# Shaping a nanobody interface against SRP19

The target is the signal recognition particle 19 kDa protein (SRP19) of a Candidatus Bathyarchaeota archaeon. The site considered here comprises one face of a helix, a neighbouring strand and the adjoining loops.

Target sequence: MADRVLKRPGKALIWPVNIDLTKTAGQGRKIRRELCVATPKLQEISRAAESLGLEYEVHKDASRPNSWWDKTGYIIVDKRHNSKRKILEMLASEIKRLRSA

Starting nanobody (VHH) sequence: QVQLVESGGGLVQAGGSLRLSCAASRRSLSKYTMAWFRQAPGKEREFVAKIRWSGGSTTYGDSVKGRFTISRDKGKNTVYLQMDSLKPEDTAVYYCAAIRGYSTDDDPDFFHYWGQGTQVTVSS

Here is the predicted structure of the unmutated complex.
Amino acid sequence: MADRVLKRPGKALIWPVNIDLTKTAGQGRKIRRELCVATPKLQEISRAAESLGLEYEVHKDASRPNSWWDKTGYIIVDKRHNSKRKILEMLASEIKRLRSA
Amino acid sequence: QVQLVESGGGLVQAGGSLRLSCAASRRSLSKYTMAWFRQAPGKEREFVAKIRWSGGSTTYGDSVKGRFTISRDKGKNTVYLQMDSLKPEDTAVYYCAAIRGYSTDDDPDFFHYWGQGTQVTVSS
């Protein structure tokens, strides 16, 4: 009970698969492929969060329960007034911008 | 944007002490973690110490535990590295680094702001 009350309200866990255009929704993609990027790295997501001025925390080498063999890590982002979907779209868009720079 | 400027490097004899400073350009670092990394010739950049600005919690690399102390002065927006019991293997360029938020690991690829570095040379 205490753990659920102490979960990080207003924050979201962002996994690379969430914005990976090479993955299916069943594999963990959370936005349309058109908005995704190919094979995003955790470092790119971290840099995008920094560039966008988001408050974030990096957890390297963690794996999703459904993909225990793939230790991609994740970041925790303060959503502020945005939905998780909007945060994912912002991060993916910023990665595209940073890659083309 | 955060600009970081290190100072305090120099030549010191083994067993001696040195204090490094890292001045930050930003007035408020409340959401930042500040760190020191070092790089010896021919080696990869090595984590030395980090400090969360708000809470003051610290983490040290295994090779420097008990000898080095990281601290900060909120009024001066400055991070310090007190280095005691110096050894020749501590010879390196020391870099100040910063990340908004914090990281549970010490991988330099996740720190987005870096100073230019200051040389520390420990002679026998």

On the target, the helix presents Leu42, Gln43, Ser46, Arg47 and Glu50. The strand presents Tyr56, Glu57 and Val58, and the loops add Gly53, Leu54, Glu55 and Lys60. Numbering runs sequentially along each chain and follows no antibody scheme.

All structures and outcomes here come from computation, not from experiment. Every mutation is in the binder, and each variant is compared with the reference, the best design up to that point. The first reference is the starting nanobody, which has no reliably modelled binding mode.

## CDR3 along the helix and strand

The variant I99N + Y113H gives a gain in predicted affinity. A defined complex emerges, in which binder His113 lies against target Glu50 and hydrogen bonds to it, while binder Asn99 grazes Glu50 and Tyr56. Histidine is a compact hydrogen-bond donor that plausibly suits the carboxylate, although the two CDR3 mutations cannot be credited separately. This variant becomes the reference.

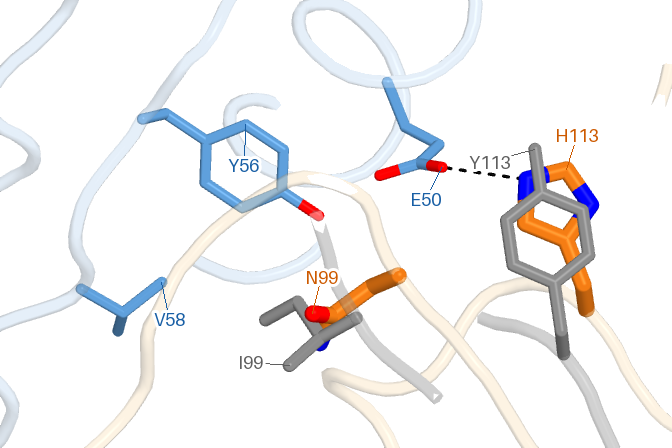
Y113H and I99N near target Glu50, Tyr56 and Val58, with old side chains in gray, new ones in orange and target residues in blue. These views use one predicted model apiece and draw its polar contacts as dashes; the text goes by what most predictions agree on, which may be fewer bonds.

Y32F + G101N + D105N is a probable wash in predicted binding. Asn101 reaches target Tyr56, Glu57 and Val58, whereas glycine made only slight contact, and binder Arg100 gains a salt bridge to target Glu50. However, Asn105 draws back from target Lys60, and binder Tyr102 loses its backbone hydrogen bond to Tyr56. In CDR1, Phe32 brushes Glu50 as tyrosine did. Gains and losses may cancel, and the reference stands.

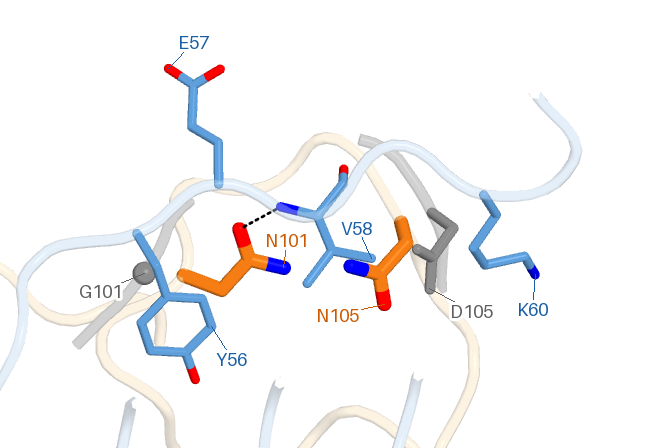
G101N and D105N beside target Tyr56, Glu57, Val58 and Lys60.

If Y102F is engineered into the binder, the target is expected to find it an essentially unchanged partner. Both rings allow main-chain hydrogen bonds with target Tyr56 and Val58, and phenylalanine adds packing against Glu57. This position grips the strand through its backbone, which probably makes the hydroxyl dispensable. Tyr102 stays.

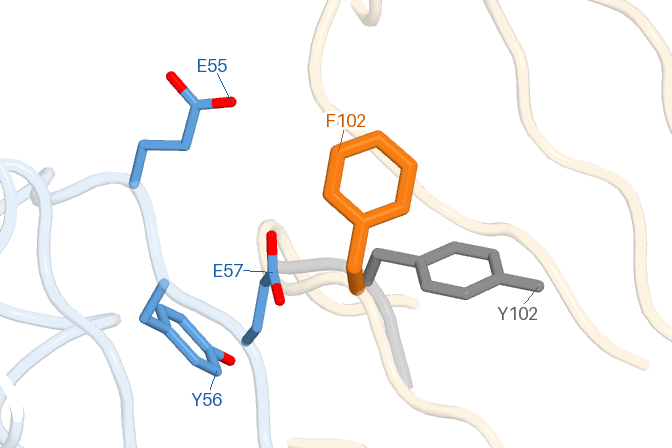
Y102F beside target Glu55, Tyr56 and Glu57.

Following F110Q + H112Q, the modelled complex is far less stable, and no dependable binding mode remains. In the reference, binder Phe110 spans the target's helix and strand, touching Leu42, Gln43, Ser46, Val58 and Lys60. Binder His112 lies over Ser46, Arg47 and Glu50 and hydrogen bonds to Ser46. Flexible, polar glutamines are presumably poor substitutes for flat rings here, and the pair is discarded.

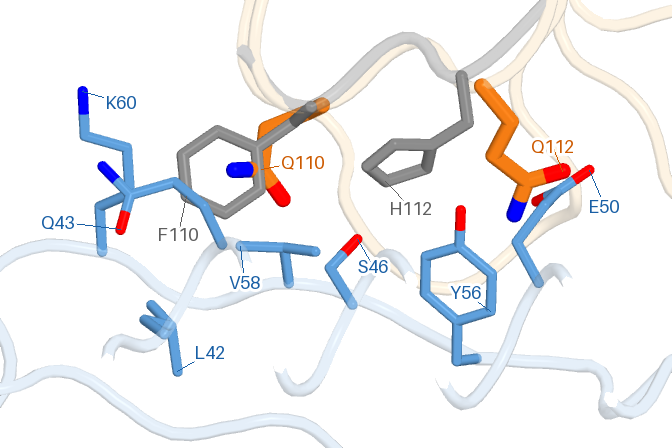
F110Q and H112Q laid onto the reference pose, with target Leu42, Gln43, Ser46, Glu50, Val58 and Lys60.

After G101D + S103N + F110L, the binder is predicted to bind much more loosely, again without a credible placement. Gly101 and Ser103 had only marginal contacts, whereas Phe110 had extensive ones. Leucine may be too small to replace the ring, but Asp101 also brings negative charge to a position near target Glu50, so the cause is uncertain. The reference is kept.

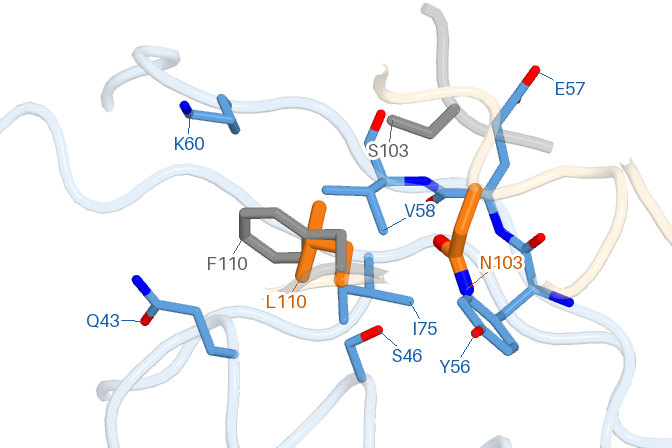
F110L and S103N laid onto the reference pose, with target Gln43, Ser46, Tyr56, Val58 and Lys60.

When introduced together, G101N + H112Y impair predicted binding. Tyr112 preserves histidine's packing and its bond to target Ser46, and adds hydrogen bonds to the backbone of Gln43 and Arg47. Asn101 settles against target Tyr56, but binder His113 loses its packing on Glu50. Extra hydrogen bonds evidently do not guarantee a better design, and neither mutation is retained.

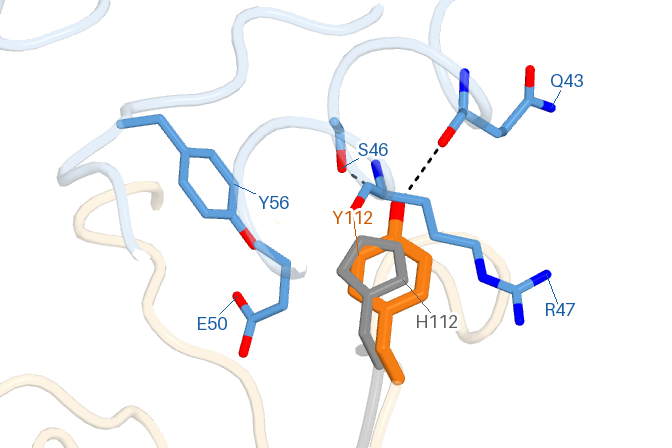
H112Y against target Gln43, Ser46, Arg47 and Glu50.

The variant D105F + D106T + H113Y brings a large loss of predicted affinity and has no well-defined placement. It replaces Asp105, which rested on target Lys60, and Asp106, which had no persistent contact, and it returns position 113 to tyrosine. Removing acidic groups near the lysine and disturbing the contact with target Glu50 could both contribute. The variant is set aside.

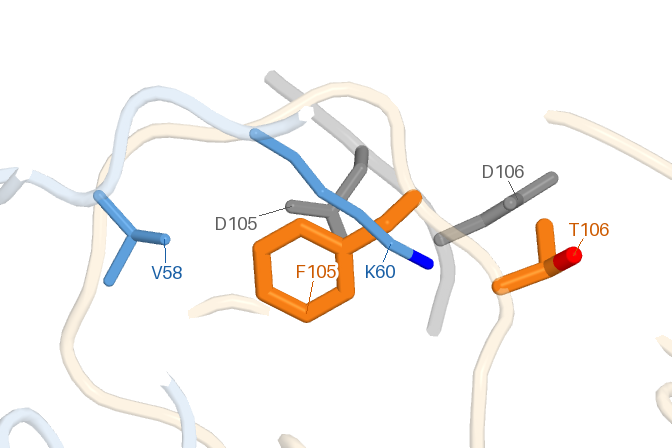
D105F and D106T near target Val58 and Lys60.

H112F is a probable improvement in modelled binding to the target. Phenylalanine gives up the hydrogen bond to target Ser46 but still covers Ser46, Arg47 and Glu50, and binder Asp109 gains a backbone hydrogen bond to target Gln43. Even polar helix residues expose carbon atoms, and a nonpolar ring may cover these at less cost in displaced water than histidine does. This variant becomes the reference.

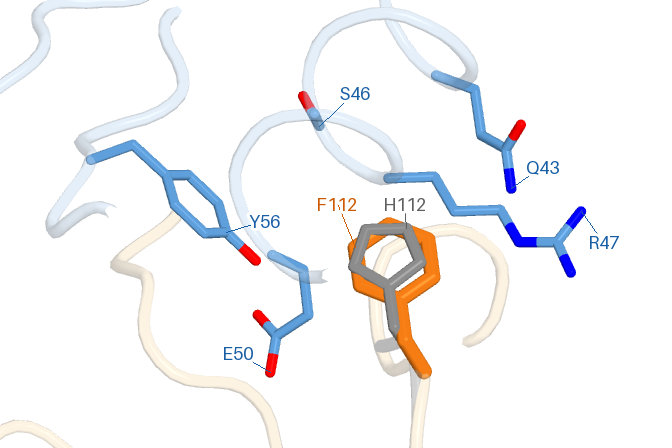
H112F against target Gln43, Ser46, Arg47 and Glu50.

## The acidic stretch of CDR3 and its flanks

If Y102M + D105N + D107R is built in, the target is predicted to find the binder a looser partner. In this reference, Asp105 and Asp107 both form salt bridges with target Lys60. Asn105 barely reaches the lysine, and Arg107 sets a positive charge beside it. Met102 keeps the backbone bond to target Tyr56 but loses that to Val58, and binder Phe110 slips off Lys60. Charge repulsion is a plausible contributor, though it is not isolated. The reference stands.

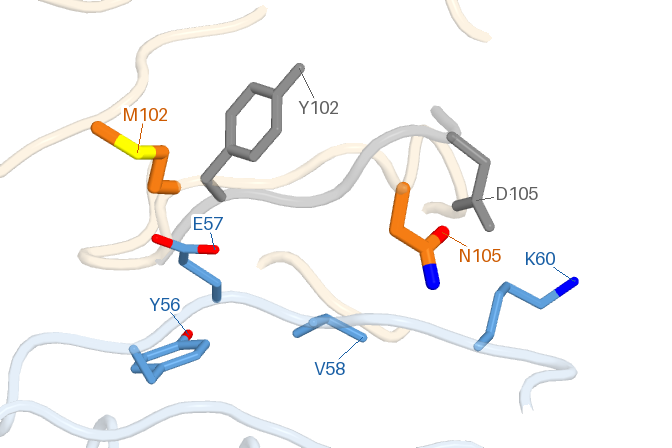
Y102M and D105N beside target Tyr56, Glu57, Val58 and Lys60.

Following D109E + F112Y, the computed complex is less stable. Glu109 keeps the backbone hydrogen bond to target Gln43 and adds packing there. Tyr112 covers the same helix residues as phenylalanine and hydrogen bonds to target Ser46. The contacts alone do not explain the decline, and the pair is dropped.

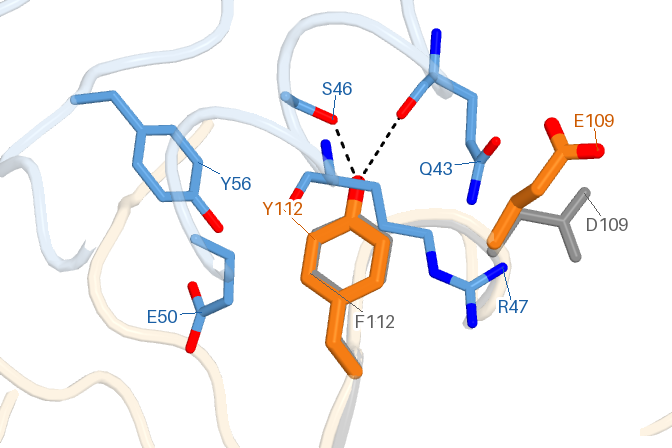
F112Y and D109E near target Gln43, Ser46, Arg47 and Glu50.

After R100V + F112Y, the binder is expected to bind far more loosely. Val100 retains arginine's backbone bond and packing with target Glu50, but loses both the packing and the hydrogen bond at Gly53. Tyr112 bonds to target Ser46 and the helix backbone, while binder Asp105 ends up near the like-charged target Asp61. The drop exceeds that of the previous Tyr112 variant, suggesting that arginine's reach and charge matter. Neither mutation is kept.

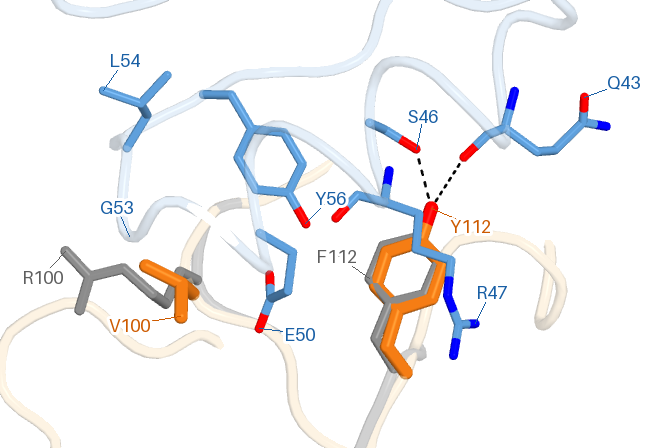
F112Y and R100V with target Ser46, Arg47, Glu50, Gly53 and Leu54.

## CDR1 at the rim and CDR3 at the centre

When introduced into the binder, K31T + Y32F + T104S improve predicted binding. In CDR1, Thr31 still leans on target Glu55 but lacks lysine's salt bridge, and Phe32 loses tyrosine's faint contact with Glu50. In CDR3, Ser104 skims target Val58 as threonine did. These contacts do not account for the gain, and no single mutation can claim it. All three enter the new reference.

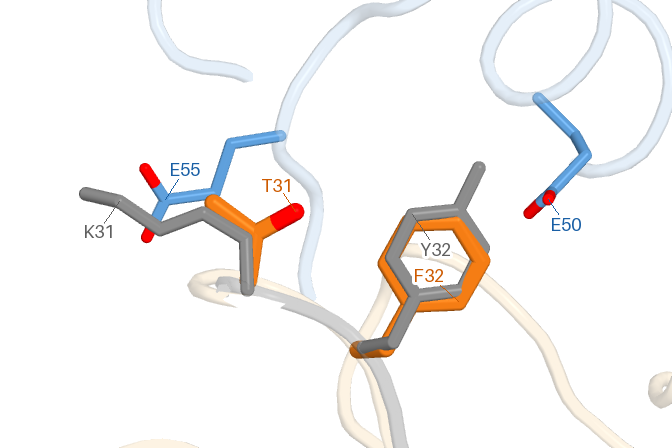
K31T and Y32F near target Glu50 and Glu55.

The variant F110I shows a large loss of predicted affinity. Phenylalanine's broad contact with target Leu42, Gln43, Ser46, Val58 and Lys60 gives way to glancing contact with Tyr56 and Val58. Isoleucine is also hydrophobic, so the ring's size and flat shape appear to be what bridges helix and strand. This agrees with the glutamine and leucine variants, and Phe110 stays.

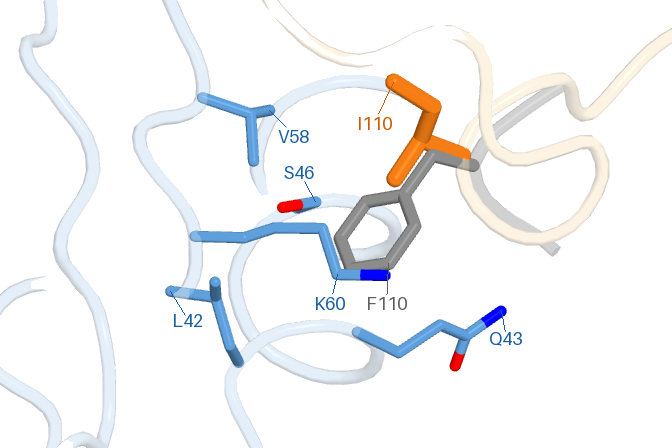
F110I among target Leu42, Gln43, Ser46, Val58 and Lys60.

D109E alone is a probable wash in computed binding. Either residue makes the backbone hydrogen bond to target Gln43, an interaction that should depend little on side-chain length. Asp109 is retained, and suspicion for the earlier D109E + F112Y result shifts toward the tyrosine.

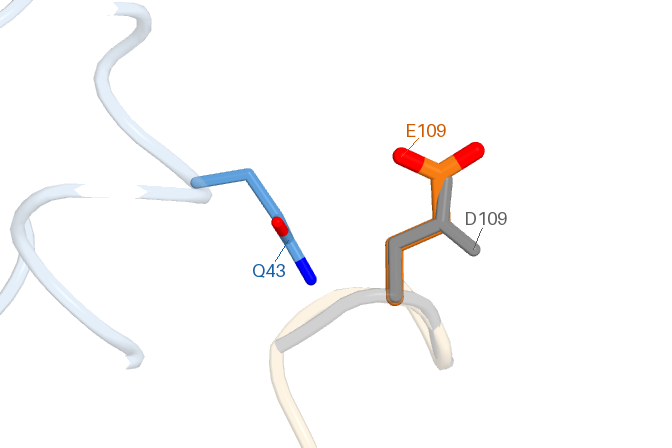
D109E beside target Gln43.

If S103N + D105I + D109E is engineered in, the target is expected to find the binder much the same partner. Asn103 hydrogen bonds to the backbone of target Val58, which serine only grazed. Ile105 extends aspartate's packing on Lys60 to Val58, and Glu109 keeps the bond to Gln43. Binder Arg52 gains a salt bridge to target Glu55 and binder Arg100 meets Tyr56, but binder Tyr102 loses its backbone bond to Val58. The changes seem to offset one another, and the reference stands.

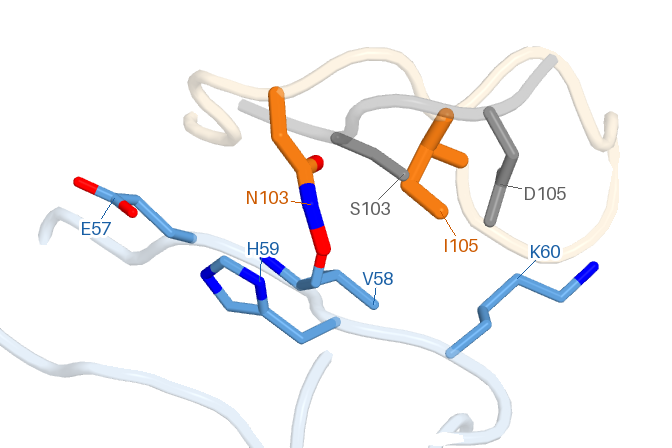
S103N and D105I beside target Glu57, Val58, His59 and Lys60.

Following S28T + D105I, the modelled complex is about equally stable. Position 28 in CDR1 has no lasting target contact with either residue. Ile105 rests on target Lys60 as aspartate did, presumably using the lysine's hydrocarbon stem, so negative charge at 105 appears optional. The reference is unchanged.

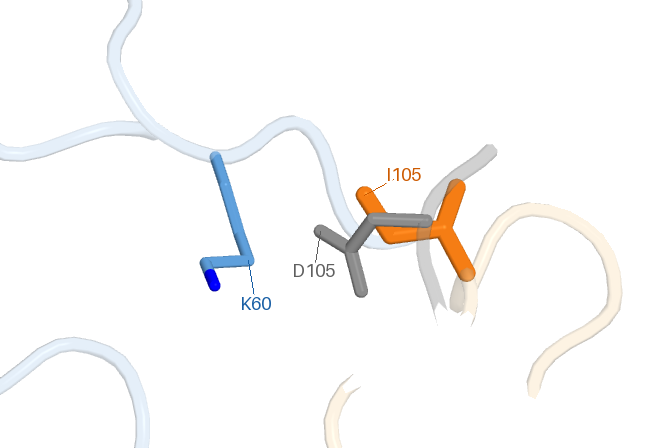
D105I against target Lys60.

## The rings on the helix face

After S28T + F112H + H113Y, the binder is predicted to bind much more loosely. Thr28 remains out of contact, while 112 and 113 revert to their starting residues. His112 regains its hydrogen bond to target Ser46, and Tyr113 bonds to Glu50 as histidine did, adding some packing. Binder Ser104 gains hydrogen bonds to the backbone of target Val58, but binder Asp109 loses its bond to Gln43. Undoing H112F probably explains part of the decline, though the share due to Tyr113 is unresolved. The variant is discarded.

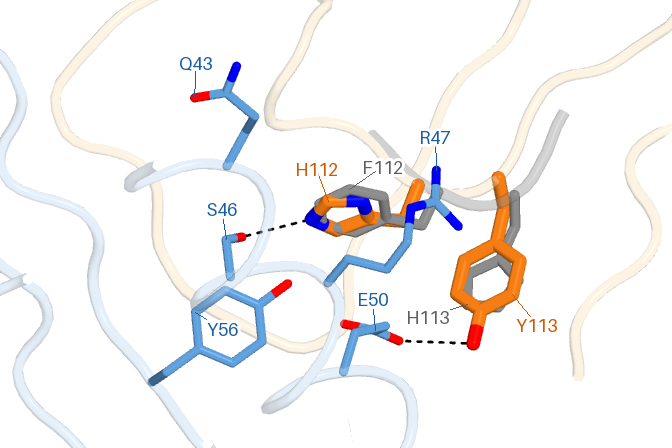
F112H and H113Y with target Gln43, Ser46, Arg47 and Glu50.

When introduced alone, F112Y impairs predicted binding. The ring still covers target Ser46, Arg47 and Glu50, and it adds a hydrogen bond to Ser46. Only a hydroxyl distinguishes the two residues, so that bond may not repay the cost of removing water from the polar group. Every Tyr112 variant has fallen below its reference, and Phe112 stays.

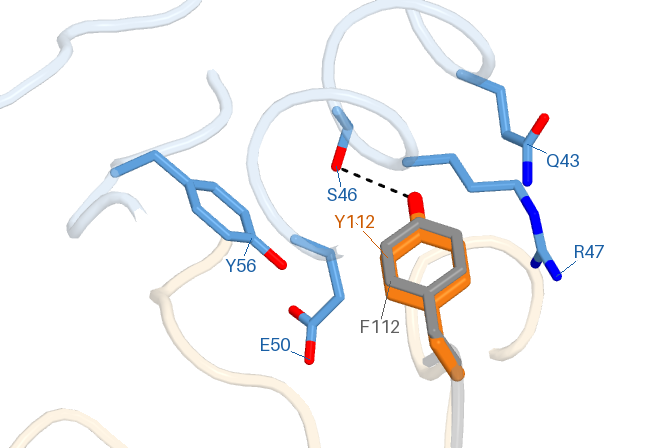
F112Y against target Gln43, Ser46, Arg47 and Glu50.

## What the target asks of a binder

The best design overall carries K31T + Y32F + I99N + T104S + H112F + Y113H. Its predicted binding is far better than that of the start, although confidence in the modelled interface is only moderate.

Final nanobody sequence: QVQLVESGGGLVQAGGSLRLSCAASRRSLSTFTMAWFRQAPGKEREFVAKIRWSGGSTTYGDSVKGRFTISRDKGKNTVYLQMDSLKPEDTAVYYCAANRGYSSDDDPDFFFHWGQGTQVTVSS

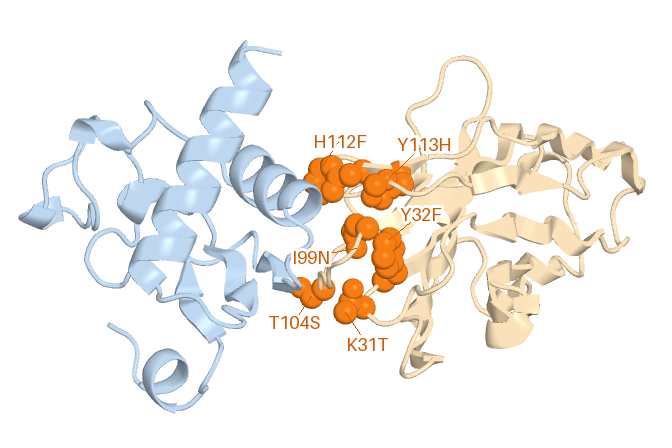
The final complex, with the target in pale blue, the binder in pale orange and side chains that differ from the start as orange spheres.

The predictions favor an interface carried by CDR3 and centred on two phenylalanines. Binder Phe110 spans the target surface between Leu42 and Val58, and binder Phe112 covers Ser46, Arg47 and Glu50 on the helix. They disfavor smaller residues at 110 and polar rings at 112, even rings that add hydrogen bonds.

Around this core, the models favor complementary polar groups, though the evidence comes from combined mutations. Binder Arg100 forms a salt bridge with target Glu50 and reaches Gly53, binder His113 hydrogen bonds to Glu50, and binder Asp107 pairs with target Lys60. Shortening residue 100, restoring tyrosine at 113 and placing positive charge at 107 each accompany predicted losses and are best avoided.

The predictions allow more freedom elsewhere. Binder position 102 holds the target strand through its backbone with either tyrosine or phenylalanine, 109 bonds to target Gln43 with either aspartate or glutamate, and 105 rests on target Lys60 with either aspartate or isoleucine.